Changing a minibinder against a Bacteroidota virulence factor family protein

The target is a virulence factor family protein from a Bacteroidota bacterium.

Target sequence: MKKLLVIISFAGLWNVVQAQKTSLPVSLYTSADTTKPLVFYISGDGGFNKFSTSFMQKLNKQGYAVIGLDAKDYFWHKKKPEDAAAAIEADINEINKTWKKQNIVLIGYSFGADVAPFMFKRFKPALAGKVYRLILLSPSTKTDFEIHVAQMLGWGKDSGESVPAEINRISIPVTIITGDDENEFPFSELTIKNKRLIKMPGGHHYDGNIDALCGQILLQTK

Starting binder: QSYPARLENRAEVYEALLAIRERVIAAGGDPEVLGAVNQAISDIDYIDVDDLKQFLELVEEELN

Predicted starting complex, target first:
Amino acid sequence: MKKLLVIISFAGLWNVVQAQKTSLPVSLYTSADTTKPLVFYISGDGGFNKFSTSFMQKLNKQGYAVIGLDAKDYFWHKKKPEDAAAAIEADINEINKTWKKQNIVLIGYSFGADVAPFMFKRFKPALAGKVYRLILLSPSTKTDFEIHVAQMLGWGKDSGESVPAEINRISIPVTIITGDDENEFPFSELTIKNKRLIKMPGGHHYDGNIDALCGQILLQTK
Amino acid sequence: QSYPARLENRAEVYEALLAIRERVIAAGGDPEVLGAVNQAISDIDYIDVDDLKQFLELVEEELN
């Protein structure tokens, strides 16, 4: 909005409020590096904990502009996937008015990996055409688009929509990264051609090795 | 107020998880509940203290 940008210098409080208009609980990490895509990151059900914060900060240091969605905050109450996708799309488009990134990577971790395929499939063509890769970090097999404290820790039964079935509807490259100790995701049952599985030392948090994880992101986003 | 609600920090929550694990074992060692408690202990630094307290309340209810 030209009016908001032109008058920023003399309406400090007002300009700060107008600089980024998002409806979702997001964290923003800007980057001028034109060689890296925009990353839209959906956190796990721990939200912006030590793992997710370190991951986003390291990606940003490597030159990625990052929009991180706090899934704990947003999905604490059940969402319709249509509504979630529309809200995510609106926030990406609003932020990208300023950032102007032409290529986007959608990355989901754990709970975020489960919902990310459903979000991508519901983006309108203009946004979907900018998303050139989906990276899913330690996905499971079902989601009901709601965070459940007991299920965060493996207590109780998973319910909702099939994650593998939704991945099978995706035409862009899909990279799945899991720990060596994780064997629950049925990668070999995926029917899509353009898929890749990467195994990393450790379990659900990859032994805390954020450097190695972000190194894989660098390789996969080329 | 419940015992988990009185816990003030991550170190207290960690000790409470160790203690409740022994109670779960003594109560028959339900594999899902025991697995969840072990996961919370393993992931202590990655889970919000308030979520861990809510989880402890759920385990307390299961044991009672």

Every structure and binding outcome here comes from computation, not measurement.

1. With the starting binder as the baseline, what does D to K at position 43, in helix 2, do? Prediction: Computed binding goes down. D43 rests against the target's H205, and the mutant cannot be placed reliably. A longer, positively charged side chain may be a poor neighbour for that histidine.

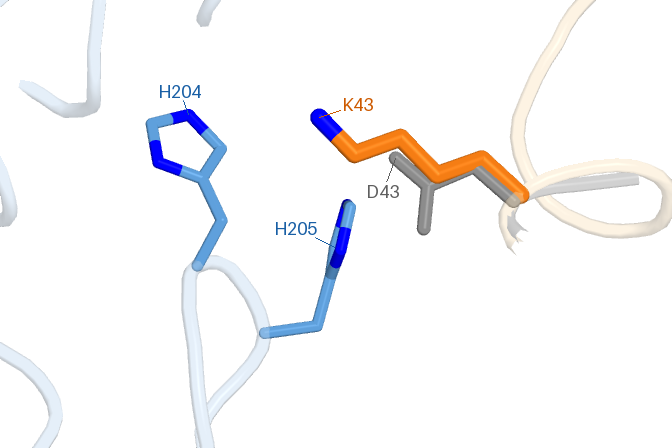
D to K at position 43 near target H204 and H205, with the old side chain gray, the new one orange and target residues blue. Each close-up shows one of several predicted models, with close polar atoms joined by dashes; the description keeps to bonds found in a majority of the models.

2. What follows from Y to N at position 46, Q to W at 54 and F to Y at 55? Prediction: The modelled interaction gets weaker. The binder's loop residue Y46 lies against target F51 and H205, while in helix 3, Q54 meets target V149 and F55 meets L153 and W155. The mutant's placement is uncertain, but losing the loop's ring or crowding the hydrophobic patch could be responsible.

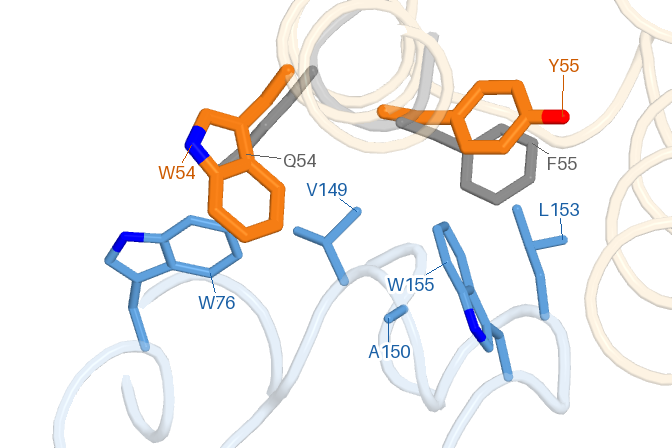
F to Y at position 55 and Q to W at 54, with target V149, L153 and W155.

3. How about E to D at position 32, A to G at 36 and I to N at 47? Prediction: The predicted effect is negative. E32 contacts target W155 and hydrogen-bonds to the G156 backbone, A36 meets target L153, and I47 grazes target M152 and L153. Shorter or more polar side chains may give up these contacts, though no dependable complex emerges to show it.

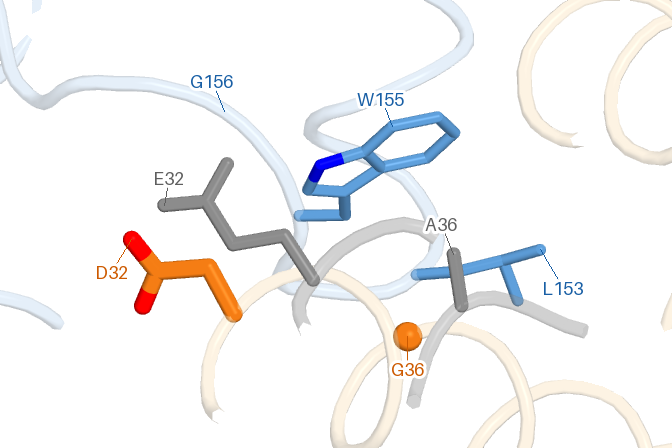
E to D at position 32 and A to G at 36, with target L153, W155 and G156.

4. Does Q to T at position 39, in helix 2, matter? Prediction: Computed binding goes up, and this mutant becomes the baseline. Both side chains touch target L153, so the contacts alone do not explain the gain. Threonine's compact, methyl-bearing branch may fit the leucine better.

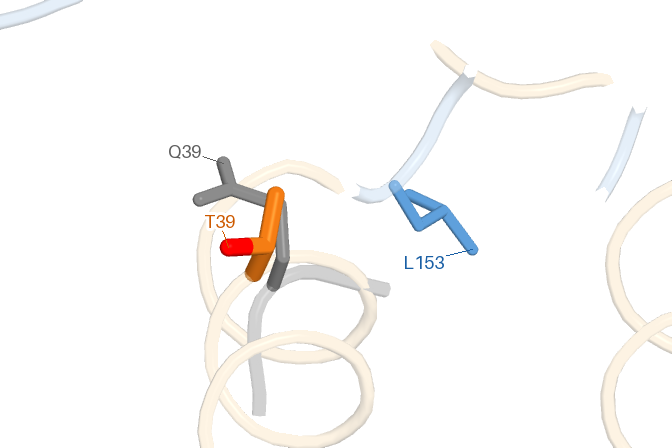
Q to T at position 39, beside target L153.

5. What happens with N to D at position 9 and F to M at 55? Prediction: The modelled interaction gets much stronger, and both changes are kept. Position 9, in helix 1, has no lasting target contact. M55 meets target M152 and L153, where F55 met L153 and W155, so flexible methionine may let the binder settle differently. Binder D45 gains a salt bridge to target K50, I47 gains target M152 and A36 gains W155, while binder V33 and L58 leave W155 and A40 eases off L153.

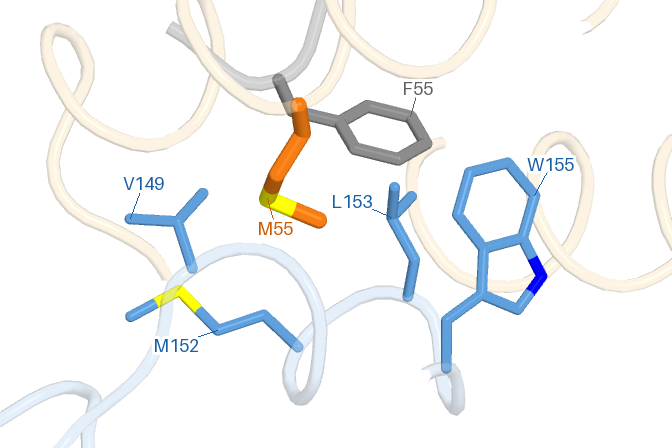
F to M at position 55, among target V149, M152, L153 and W155.

6. What comes of A to H at position 36, L to Y at 58 and E to I at 62? Prediction: Computed binding goes down sharply. In the baseline, A36 touches target L153 and W155, L58 covers target V149, A150 and L153, and E62 lies against W155. The added rings may not fit this patch, but the mutant's position is unresolved and no single change can be blamed.

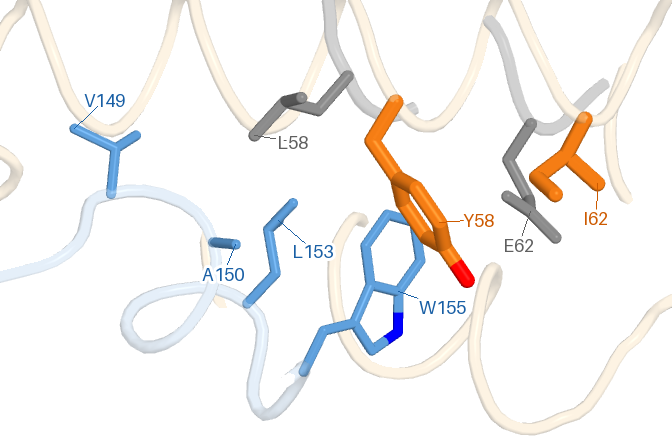
L to Y at position 58 and E to I at 62, with target V149, A150, L153 and W155.

7. What does I to H at position 47, in the loop, do alone? Prediction: Predicted binding is far weaker. I47 makes a hydrophobic contact with target M152, which a flat, more polar histidine may fail to reproduce in this baseline. The mutant has no trustworthy docking arrangement.

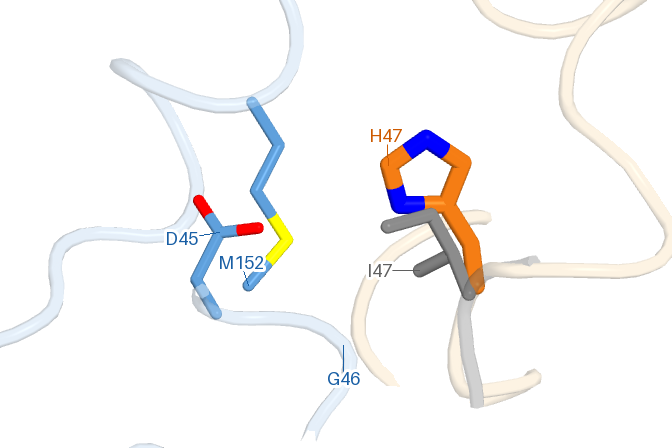
I to H at position 47, near target D45, G46 and M152.

8. And E to Q at position 32, in helix 2? Prediction: The predicted effect is strongly negative. The change removes a charge while preserving size, and leaves the binder's placement in doubt. E32 only brushes target W155 in this baseline, so its contacts do not account for so large a loss.

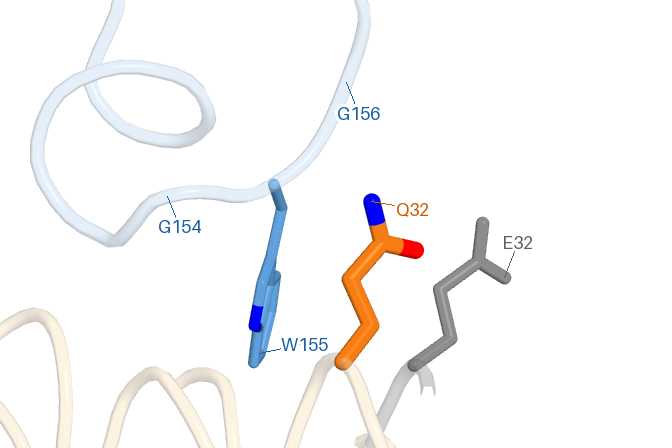
E to Q at position 32, near target G154, W155 and G156.

9. What if E to Q at position 32, A to G at 36 and I to H at 47 come together? Prediction: Predicted binding is stronger, and all three enter the baseline. Q32 lies against target W155 and makes a backbone hydrogen bond with it, G36 only skims L153 and W155, and H47 keeps the contact with target M152. Binder D45 also settles against target K50. Two of these changes are very costly alone, so context matters. Removing alanine's methyl group may make room for them, but that change is not tested separately.

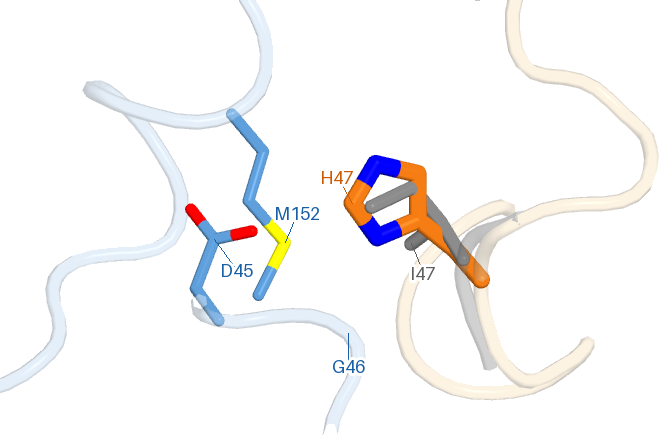
I to H at position 47, with target D45, G46 and M152.

10. How does the loop respond to D to L at position 45, Y to E at 46 and D to E at 48? Prediction: The modelled interaction gets much weaker. Binder D45 and D48 form salt bridges with target K50 and K72, respectively. Y46 contacts target K50, F51 and H205 and makes a backbone hydrogen bond to N49. No reliable complex results, plausibly because leucine cannot form a salt bridge and glutamate cannot replace an aromatic surface.

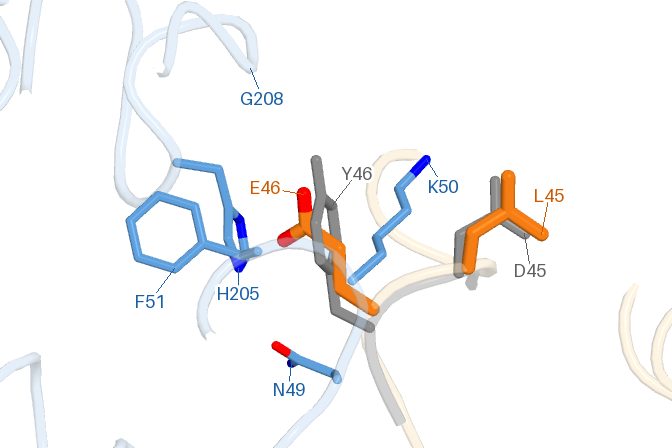
Y to E at position 46 and D to L at 45, with target N49, K50, F51 and H205.

11. What about D to N at position 9 with V to I at 59? Prediction: Computed binding stays about level, and the baseline stands. Position 9 still makes no steady contact. In helix 3, I59 keeps target L153 but loses the W155 contact that valine makes, apparently at little cost.

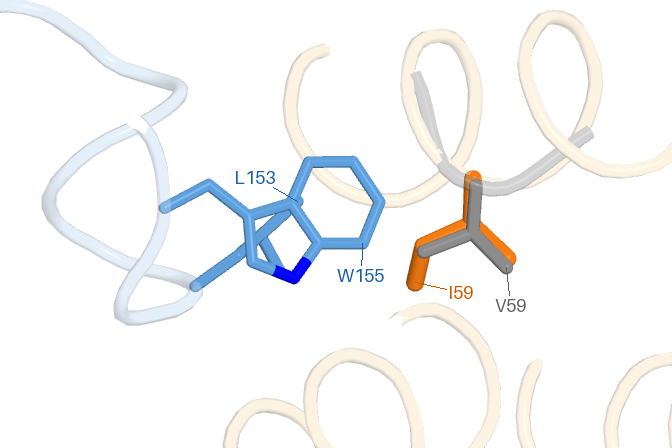
V to I at position 59, beside target L153 and W155.

12. What is the effect of A to D at position 40, in helix 2? Prediction: Computed binding goes down steeply. A40 sits at the edge of target L153. The mutant cannot be positioned with confidence, perhaps because a carboxylate beside leucine would shed water without gaining a polar partner.

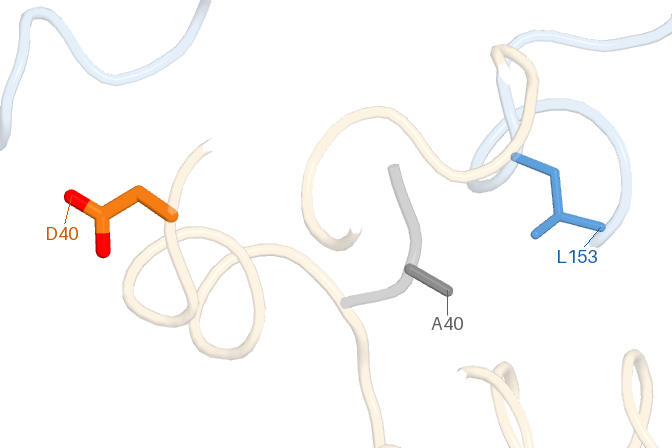
A to D at position 40, beside target L153.

13. Do E to R at position 8 and V to I at 59 make a difference? Prediction: The predicted effect is roughly neutral, and neither is kept. The charge reversal is in helix 1, without a stable target contact. I59 touches target L153 and W155 as valine does, while binder D45 loses its close fit against target K50 but retains the salt bridge.

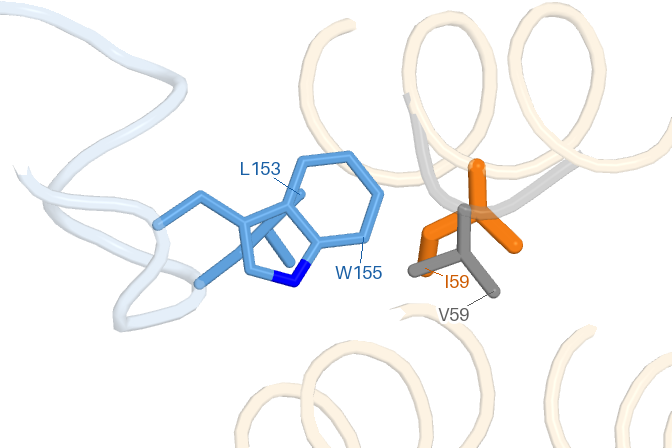
V to I at position 59, with target L153 and W155.

14. Where do T to V at position 39, Q to E at 54 and E to Q at 62 lead? Prediction: Predicted binding is much weaker. The original residues touch target L153, V149 and W155, respectively. Each change roughly preserves shape, which points to polarity or charge, such as a new acid beside V149. Without a credible model of the complex, the cause stays open.

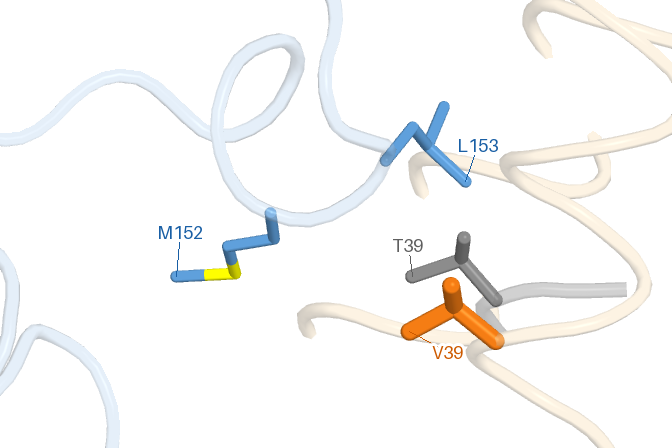
T to V at position 39, near target M152 and L153.

15. What results from D to E at position 45 and M to F at 55? Prediction: The predicted effect is large and negative. E45 keeps the salt bridge to target K50 but no longer nestles against it, and F55 trades target V149 and M152 for W155. Binder Y46, H47 and L58 lose target K50, M152 and L153, respectively, while binder V33 and L58 regain W155. This partly reverses the shift in mutant 5, suggesting a role for position 55, though the longer acid may contribute.

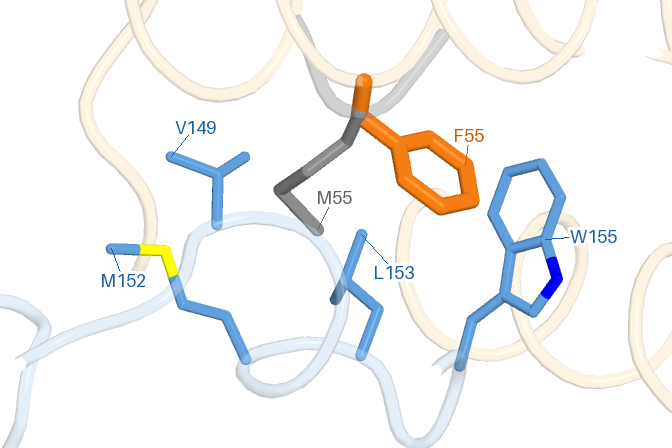
M to F at position 55, among target V149, M152, L153 and W155.

16. How does V to I at position 59 fare alone? Prediction: The modelled interaction is essentially unchanged, so valine stays. I59 holds target L153 without W155, and binder D45 sits less closely against target K50. The extra carbon seems tolerated but unhelpful.

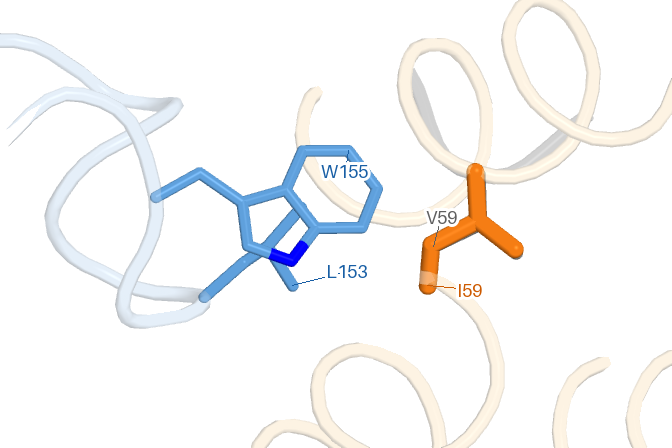
V to I at position 59, near target L153 and W155.

17. What do E to R at position 8 and D to N at 9 do together? Prediction: Computed binding is about the same, and the baseline is retained. Neither helix 1 position engages the target steadily, before or after. Restoring N9 again costs little, which suggests that methionine drives the gain in mutant 5.

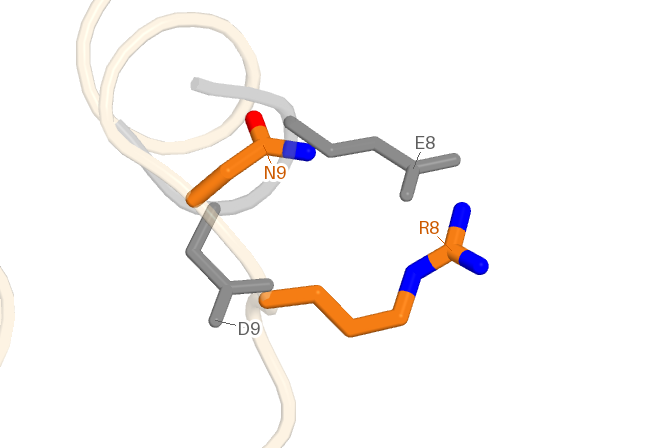
E to R at position 8 and D to N at 9, with no target residue near enough to draw.

The best design overall is mutant 9, with far stronger predicted binding than the start and a confidently modelled interface. It carries D9, Q32, G36, T39, H47 and M55.

Final binder: QSYPARLEDRAEVYEALLAIRERVIAAGGDPQVLGGVNTAISDIDYHDVDDLKQMLELVEEELN

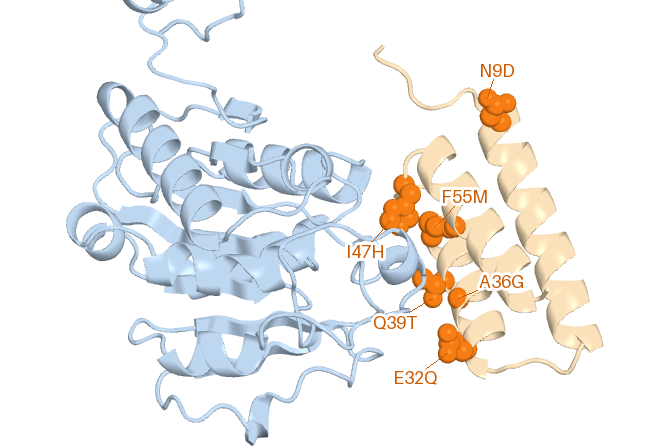
The final complex, with the target pale blue, the binder pale orange and side chains that differ from the start as orange spheres.

The predictions favor a binder that covers the target's hydrophobic stretch of V149, A150, M152, L153 and W155 with mostly nonaromatic side chains. On the binder, that means methionine at 55, threonine at 39, leucine at 58 and valine or isoleucine at 59, flanked by Q54 and E62. Q32, against target W155, and H47, against target M152, are favored only as a set with G36.

They also favor keeping the binder's aromatic Y46 against target K50, F51 and H205, and acids facing the target's lysines: D45 for K50, and D48 and D51 for K72. They disfavor aspartate at binder position 40 and lysine at 43. On evidence from combined changes only, they also disfavor added rings at 36, 54 and 58, phenylalanine at 55 and loss of the ring at 46. The changes tried at positions 8 and 9 appear to matter little.